# Mutating an antibody Fv against NrdH-redoxin

Target, bacterial NrdH-redoxin: MADTRLVIYSTPTCPYCKRAKEYLFRKGIPYAEHNVAADRDAAREMVKKSGQLSVPVITIDDKVIVGFNQTQLDRLLSTPRRALEPGAPSSGPGNNNRGLI

Starting Fv, heavy and light variable domains: VH: QVQLQESGPGLVQPSQSLSITCTVSGFSLTYYNVHWVRQSPGKGLEWLGVIFPNGLEVYNAAFISRLSISKDNSKSQVFFKMNSLQTNDTAIYFCVRSDMDGNYFDYWGQGTLVTVSA VL: DVLMTQTPLSLPVSLGDQASISCRSSQTFGPDNGSIGFEWYLQKPGQSPKLLIYKVSNRYSGVPDRFSGSGSGTDFTLKISRVEAADLGVYYCFQSFVTPPTFGGGTKLEIK

Folding the sequences together gives this model.
């Protein structure tokens, strides 16, 4: 399995969060999810990264997407991986530590 | 029936602290944000801060040095405390509901007038 | 902070008139956001504000269809197709896309 480069900050009842996850599922894009209603540290990180008080907030590598912005998602997810390394969109471990707070 | 009700002192002298209690009913503080908004003739409606269901607090930077928000989920109460009041803090203070999903203020308290007067 | 400028400040009407209220933001929210935190509230005399329109154009539950919201970029409009006495009061636009959330200065809809 390729490493997940996409993180979504969400709640269980969020309609736009459900739409975003349905879009990602249809595209076959793996993602990690933080439930900000249950996880105070995740909620703090969401506000710090985005300046937004509400969900969804989506990060792809170092880029922050506020809300469900399909055009921006399409552009960022089309960023090519190295030509010699087929498969997953990202192999980098770069942001693994950010979700530990 | 969703309700929010503010209870505050009415009259405060300059340099004193303001404490307001928001009592909520018809919903749980473990699922909804409660915001504080004030309304004054000089500045209109101003957002002051929010407390999240999980207890995270976010403040308007203009007020962060003198404002604290806390809550007791089991009592259905949110507490607002602002220090060092001046006469331009005279306003109607509201507690207001939203959730993290909806981004909008669907229920407002009736508001409590706070007058800061020497 | 995002400045929300409403025009006009006062809008005198006769009952049954069409009314149009404008709000301009100092910062664009863009149509590609997917979720624009822009609302309209009505505050009737002696009452708290009440939500009318959320996410630019969606009517909140119980809001009559004579209310419509539109706009993009920095320019947003609330229209009331036939003003009724229950519609009188002060209308506020509001943005929550950028913290701190900010309100417009208000437009008073009143009988001329």
């Amino acid at each position: 399995m390729a490493d997940t480069r996409l993180v979504i900050y969400s709640t269980p009842t969020c309609p736009y969060c459900k739409r975003a996850k349905e879009y990602l599922f249809r595209k076959g894009i793996p993602y990690a999810e933080h439930n900000v209603a249950a996880d105070r540290d995740a909620a703090r990180e969401m506000v710090k990264k985005s300046g937004q008080l509400s969900v969804p907030v989506i990060t792809i590598d170092d880029k922050v997407i506020v809300g469900f912005n399909q055009t921006q998602l399409d552009r960022l997810l089309s960023t090519p991986r190295r030509a010699l390394e087929p498969g997953a969109p990202s192999s980098g471990p770069g942001n693994n530590n950010r979700g530990l707070i | 029936q969703v309700q929010l009700q503010e209870s505050g002192p009415g009259l405060v002298q300059p340099s004193q602290s303001l404490s307001i209690t928001c009592t909520v009913s018809g919903f749980s503080l473990t699922y909804y944000n409660v915001h504080w908004v004030r309304q004054s003739p000089g500045k209109g409606l101003e957002w002051l801060g929010v407390i999240f269901p999980n207890g995270l607090e976010v403040y308007n930077a203009a007020f962060i040095s003198r404002l604290s928000i806390s809550k007791d989920n089991s009592k259905s109460q949110v507490f607002f405390k602002m220090n060092s009041l001046q006469t331009n803090d005279t306003a109607i203070y509201f507690c207001v509901r939203s959730d993290m999903d909806g981004n909008y203020f669907d229920y407002w308290g009736q508001g409590t007038l706070v007058t800061v007067s020497a | 902070d995002v400045l929300m400028t409403q025009t006009p400040l006062s809008l005198p009407v006769s009952l049954g008139d069409q009314a149009s209220i404008s709000c301009r933001s100092s910062q664009t929210f863009g149509p590609d956001n997917g979720s624009i935190g822009f609302e309209w509230y009505l505050q009737k005399p002696g009452q708290s504000p009440k939500l009318l329109i959320y996410k630019v154009s969606n009517r909140y539950s119980g809001v009559p269809d004579r209310f419509s919201g539109s706009g993009s970029g920095t320019d947003f409009t609330l229209k009331i197709s036939r003003v009724e006495a229950a519609d009188l009061g002060v209308y506020y636009c509001f943005q929550s896309f950028v913290t701190p959330p900010t309100f417009g200065g208000g437009t008073k809809l009143e009988i001329k």

The site spans the target's loops at T11–C14, V36–D39, G51–P56 and G67–N69, with neighbouring helix and strand residues. Binder residues are always marked heavy or light, unmarked residues belong to the target, and numbering is sequential along each chain. All structures and binding effects described here are computed, not measured at the bench.

At the start, CDR-H2 lies against helical residues R40, A43, R44 and V47, while both chains surround L53. CDR-H3 reaches T11, T13, C14, V36, S54 and V55, and the light chain also meets Y16, G51 and V66. Each trial mutates the working design, the best so far, and is compared with it.

## 1. Heavy D101L

The heavy D101L mutant is predicted to be affinity-reducing. The CDR-H3 aspartate hydrogen-bonds to T11 and T13 and rests against C14. The variant has no reliable pose, but a plausible cause is that leucine brings nonpolar bulk to threonine hydroxyls it cannot bond with.

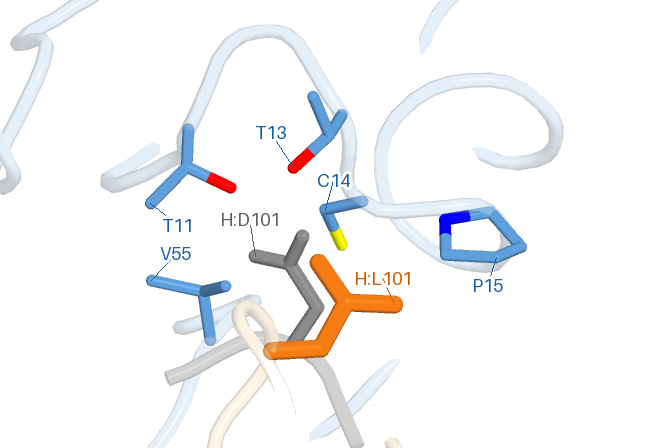
Heavy D101L near T11, T13 and C14, laid onto the earlier pose, with the old side chain gray, the new one orange and target residues blue. Dashes in these pictures mark polar contacts in a single prediction; the text follows the consensus of the predictions, so the two can differ.

## 2. Heavy G55F, L56I and D101T

For heavy G55F, L56I and D101T, the model expects binding to fall. In CDR-H2, heavy G55 grazes R40 and heavy L56 lies against A43 and R44, while heavy D101 bonds to the target's threonines. The variant cannot be placed with confidence, and the loss cannot be assigned to any one mutation.

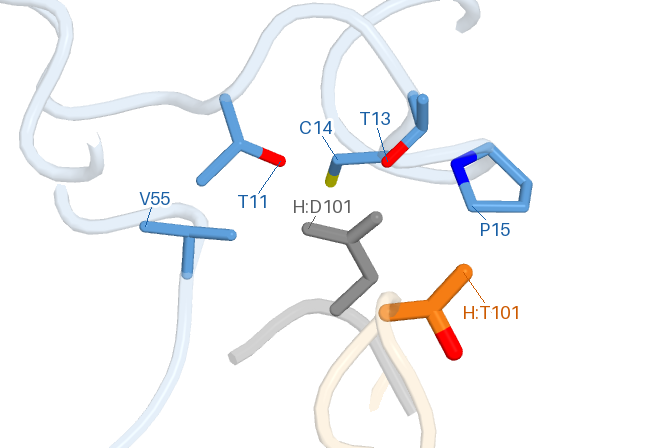
Heavy D101T near T11, T13, C14 and P15, laid onto the earlier pose.

## 3. Heavy F52D and V58T, light T99S

The variant with heavy F52D, heavy V58T and light T99S loses predicted strength against the working design. Heavy F52 and V58 cover V47 and L53, with the phenylalanine also reaching A43, and light T99 in CDR-L3 bonds to the G51 backbone. The new pose is uncertain. Placing charged and polar groups on this hydrophobic patch is probably costly, although no mutation is isolated.

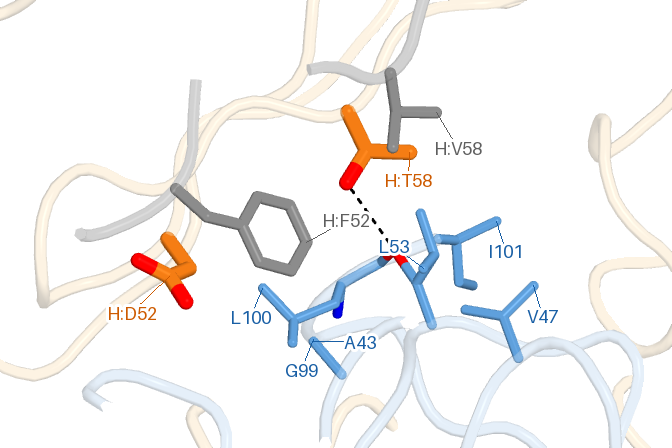
Heavy V58T and F52D with A43, V47 and L53.

## 4. Heavy N103K

With heavy N103K, the binder's modelled hold on the target loosens. The CDR-H3 asparagine sits against the target's S54 and hydrogen-bonds to it. No dependable pose emerges with lysine, whose long, positive side chain may be unable to reproduce that close polar contact.

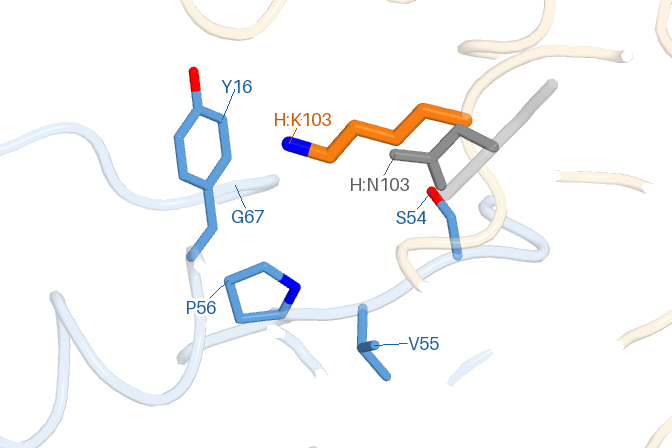
Heavy N103K with the target's Y16, S54, V55 and P56.

## 5. Heavy F52W, V58I and N103Y

The binder carrying heavy F52W, V58I and N103Y is predicted to underperform the working design. All three side chains grow, two over V47 and L53 and one at the hydrogen bond to the target's S54. Crowding is a reasonable guess, but the variant's placement is too uncertain to show it.

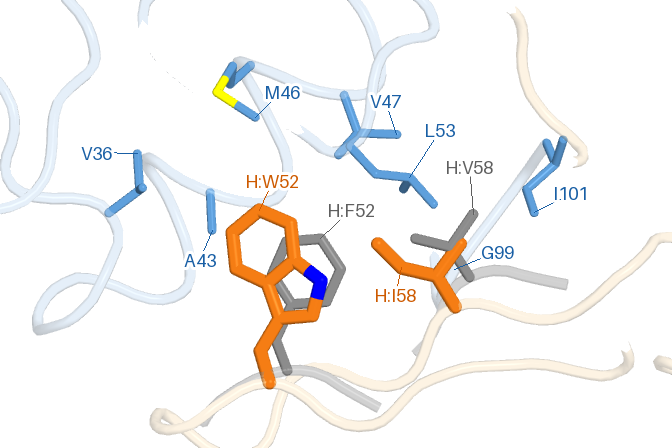
Heavy F52W and V58I with A43, M46, V47 and L53.

## 6. Heavy L56I

Heavy L56I alone is classed by the model as affinity-reducing. Leucine fits against A43 and R44, whereas the isoleucine variant has no well-defined pose. The two residues match in size and are both hydrophobic, so shape probably matters: isoleucine branches closer to the backbone. This mutation may also have contributed to the result of trial 2.

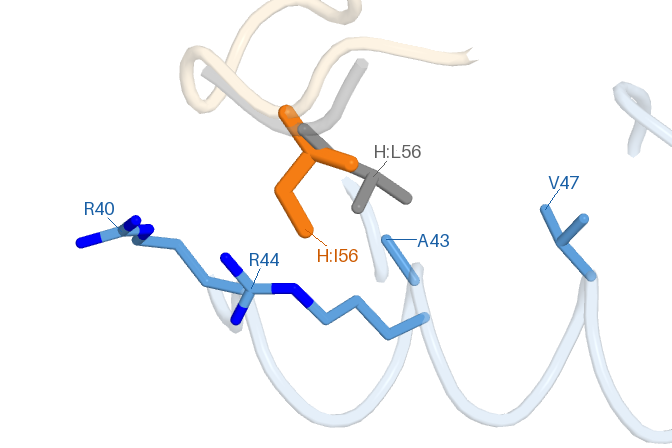
Heavy L56I with R40, A43, R44 and V47.

## 7. Heavy F52L, light T99V and P101L

For heavy F52L with light T99V and P101L, the model expects binding to hold roughly steady. Heavy L52 only brushes A43 and L53 and no longer reaches V47, and light L101 makes less contact with L53 than proline did. Light V99 rests against G51 and L53 and bonds to G51 backbone to backbone.

Elsewhere, heavy N103 gains contact with L53, framework residue heavy W47 loses it, and light K55 leaves Y16. Gains and losses may cancel, and the mutations are not kept.

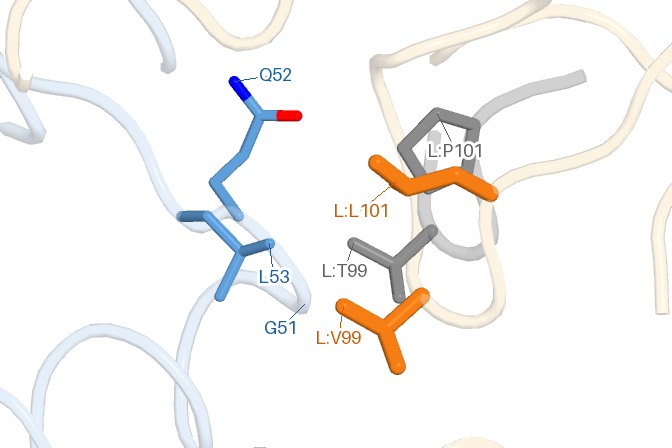
Light T99V and P101L with G51, Q52 and L53.

## 8. Heavy L56K

The heavy L56K variant makes a weaker predicted interaction than the working design. Lysine replaces the leucine lying on A43 and R44, and the pose becomes unreliable. Repulsion from R40 and R44 is possible, but uncharged isoleucine also fares worse, so losing leucine's particular fit is the explanation that covers both.

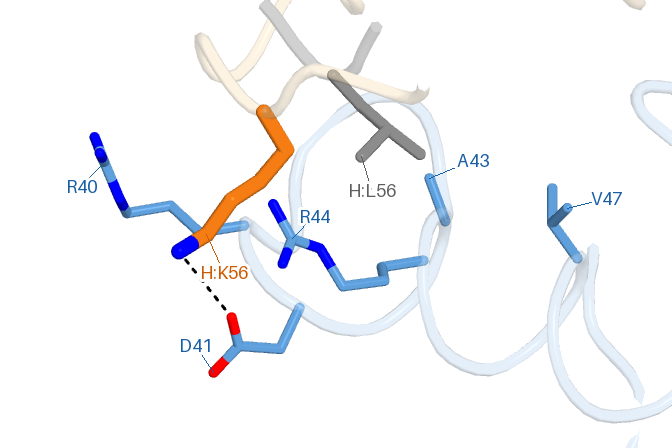
Heavy L56K with R40, D41, A43, R44 and V47.

## 9. Heavy N54S

With heavy N54S, the predicted hold on the target tightens greatly. The CDR-H2 asparagine bonds to the V36 backbone and leans on R40. Serine keeps the R40 contact and instead forms a backbone-to-backbone hydrogen bond with A37, which heavy P53 and M100 now also touch. The smaller side chain probably lets the two loops settle closer together. This variant becomes the working design.

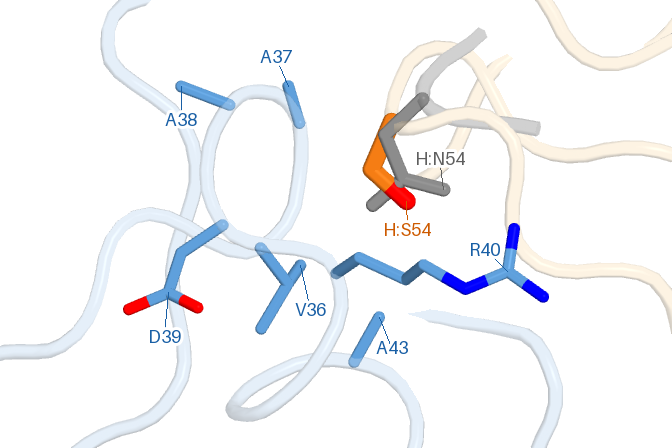
Heavy N54S with V36, A37, A38 and R40.

## 10. Heavy G102S, light P31N and N33Q

The binder carrying heavy G102S with light P31N and N33Q outperforms the working design in predicted binding. Heavy S102 only skims the target's S54, as glycine did. In CDR-L1, light P31 has no stable contact, whereas asparagine bonds to the V66 backbone. Light N33 is at the margin of V66 and N69, whereas the longer glutamine lies against N69 and hydrogen-bonds to it.

Light D32 also gains a bond to N69, and light F97 meets Q52. The added polar contacts from CDR-L1 are the likely benefit, though individual contributions are unresolved. All three mutations are carried forward.

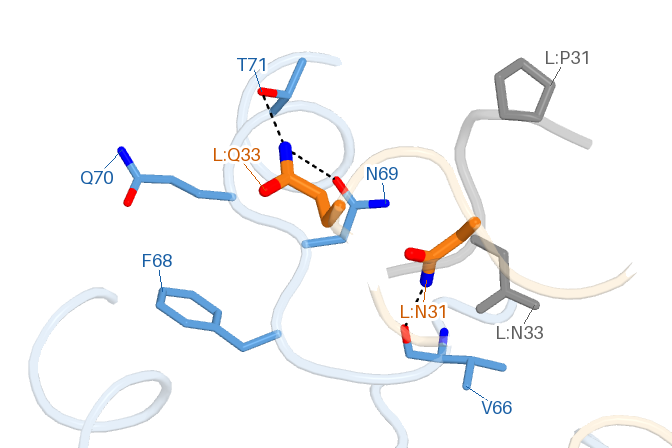
Light N33Q and P31N with V66, F68 and N69, the old binder laid onto the new pose.

## 11. Heavy S54A, D101T and N103D

The combination of heavy S54A, D101T and N103D is predicted to be about affinity-neutral. Heavy A54 contacts A38 and R40 but lacks the A37 bond. Heavy D101 by now rests on C14 without its original hydrogen bonds, and threonine keeps that contact and adds P15. Heavy D103 preserves the bond to the target's S54.

Heavy L56 loses contact with R40, heavy E57 loses its salt bridge to R40, and light N31 loses its V66 bond. These compact replacements appear tolerable together, but they are not kept.

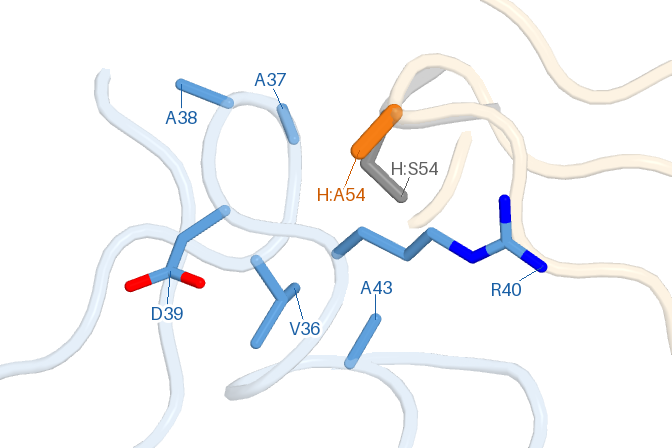
Heavy S54A with V36, A37, A38 and R40.

## 12. Heavy F52K, P53S and S54E

For heavy F52K, P53S and S54E, the model expects binding to fall sharply. The original residues cover A43, V47 and L53 and fit closely against A37 and R40. The variant finds no convincing pose. Lysine on the hydrophobic patch, a long glutamate at a tight position and the loss of proline's rigidity could each contribute.

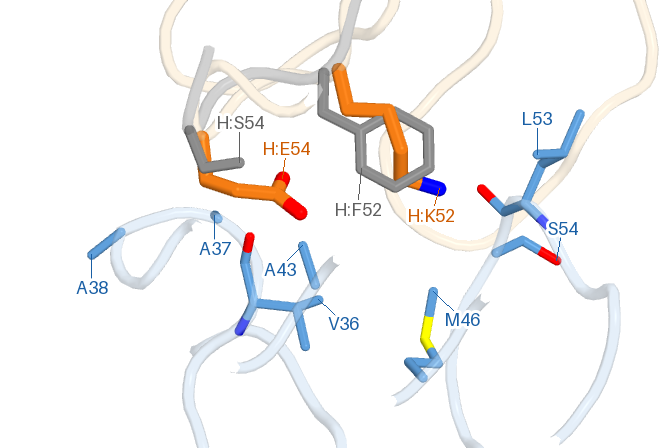
Heavy S54E and F52K with A37, A38, A43 and L53, laid onto the earlier pose.

## 13. Light G30E, V98I and T99V

The variant with light G30E, V98I and T99V gains predicted strength over the working design. Light positions 30 and 98 make no lasting target contact before or after. Light V99 trades threonine's bond to G51 for nonpolar contact with L53.

Heavy S54 gains contact with A38, and light N31 and D32 settle against V66 and I65, respectively, while losing hydrogen bonds to V66 and N69. Heavy W47 leaves L53. Valine plausibly suits its leucine neighbour, but it is never tested alone and also appears in the neutral trial 7. All three mutations are retained.

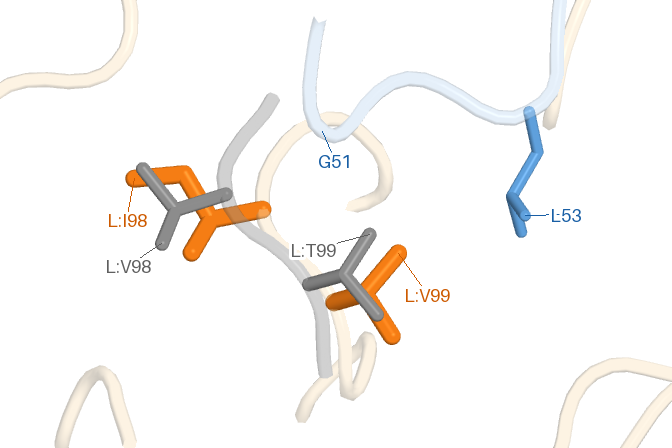
Light T99V and V98I with G51 and L53.

## 14. Heavy S54F and G55H, light F97Y

With heavy S54F, heavy G55H and light F97Y, the modelled hold loosens greatly. Beforehand, the backbones of these residues hydrogen-bond to A37, R40 and Q52, respectively. The variant's pose is unresolved. Two rings in place of small CDR-H2 residues probably obstruct the close approach, although an effect of the tyrosine cannot be excluded.

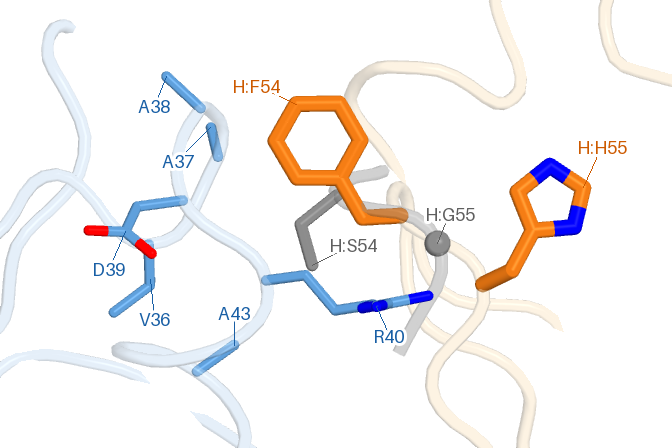
Heavy S54F and G55H with A37, A38, D39 and R40.

## 15. Light P101L

The binder carrying light P101L roughly matches the working design in predicted binding. Proline is now at the edge of L53, and leucine makes fuller contact. Heavy F52 gains M46, and heavy N103 touches L53 and bonds to the target's S54, but light Q33 loses a backbone bond to V66. The additional contacts bring no clear net benefit, and proline stays.

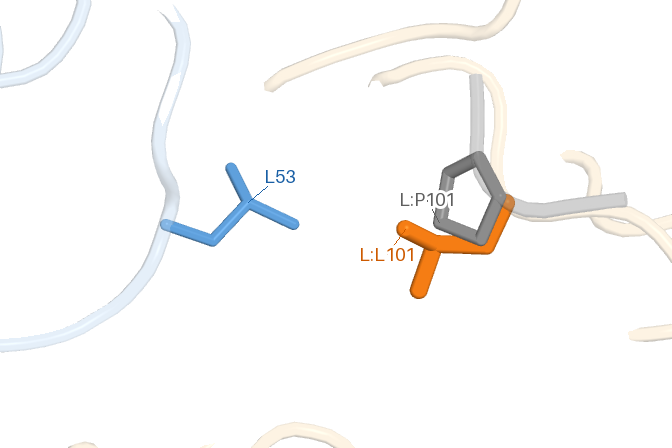
Light P101L with the target's L53.

## Final design and what the target favors

The best design comes from trial 13 and is predicted to bind far better than the starting Fv. It carries heavy N54S and G102S with light G30E, P31N, N33Q, V98I and T99V, and its interface is modelled with confidence.

Final sequence: VH: QVQLQESGPGLVQPSQSLSITCTVSGFSLTYYNVHWVRQSPGKGLEWLGVIFPSGLEVYNAAFISRLSISKDNSKSQVFFKMNSLQTNDTAIYFCVRSDMDSNYFDYWGQGTLVTVSA VL: DVLMTQTPLSLPVSLGDQASISCRSSQTFENDQGSIGFEWYLQKPGQSPKLLIYKVSNRYSGVPDRFSGSGSGTDFTLKISRVEAADLGVYYCFQSFIVPPTFGGGTKLEIK

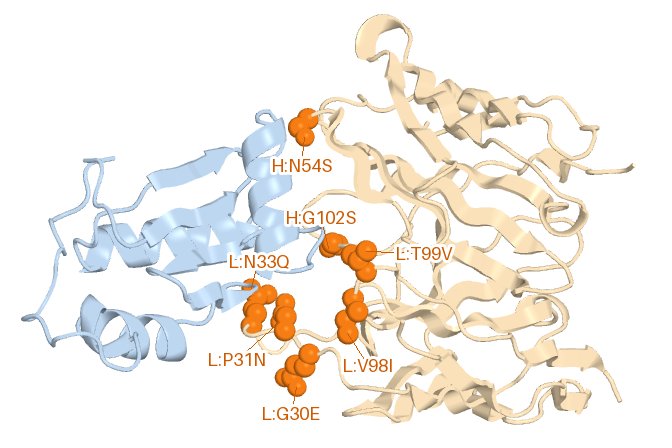
The final complex, with the target pale blue, the binder pale orange and side chains that differ from the start shown as orange spheres.

The predictions favor a closely fitted CDR-H2. Heavy position 54 should be small, with serine giving the one gain traced to a single mutation. Heavy G55 bonds to R40 through its backbone, heavy E57 supplies a salt bridge to R40, and heavy position 56 prefers leucine to isoleucine or lysine. The patch formed by A43, V47 and L53 suits hydrophobic side chains, provided by heavy V50, F52 and V58 and light V99.

In CDR-H3, heavy M100 lies against T11, V36 and A37 and pairs with the V55 backbone. Compact polar residues are favored at heavy positions 101 and 103, where leucine and lysine, respectively, reduce predicted binding. In CDR-L1, polar light N31, D32 and Q33 line the stretch from I65 to N69, with the latter two hydrogen-bonding largely to the target's backbone.

The main changes to avoid, on the evidence of combined mutations, are charge or added bulk at heavy position 52 and large side chains at heavy positions 54 and 55.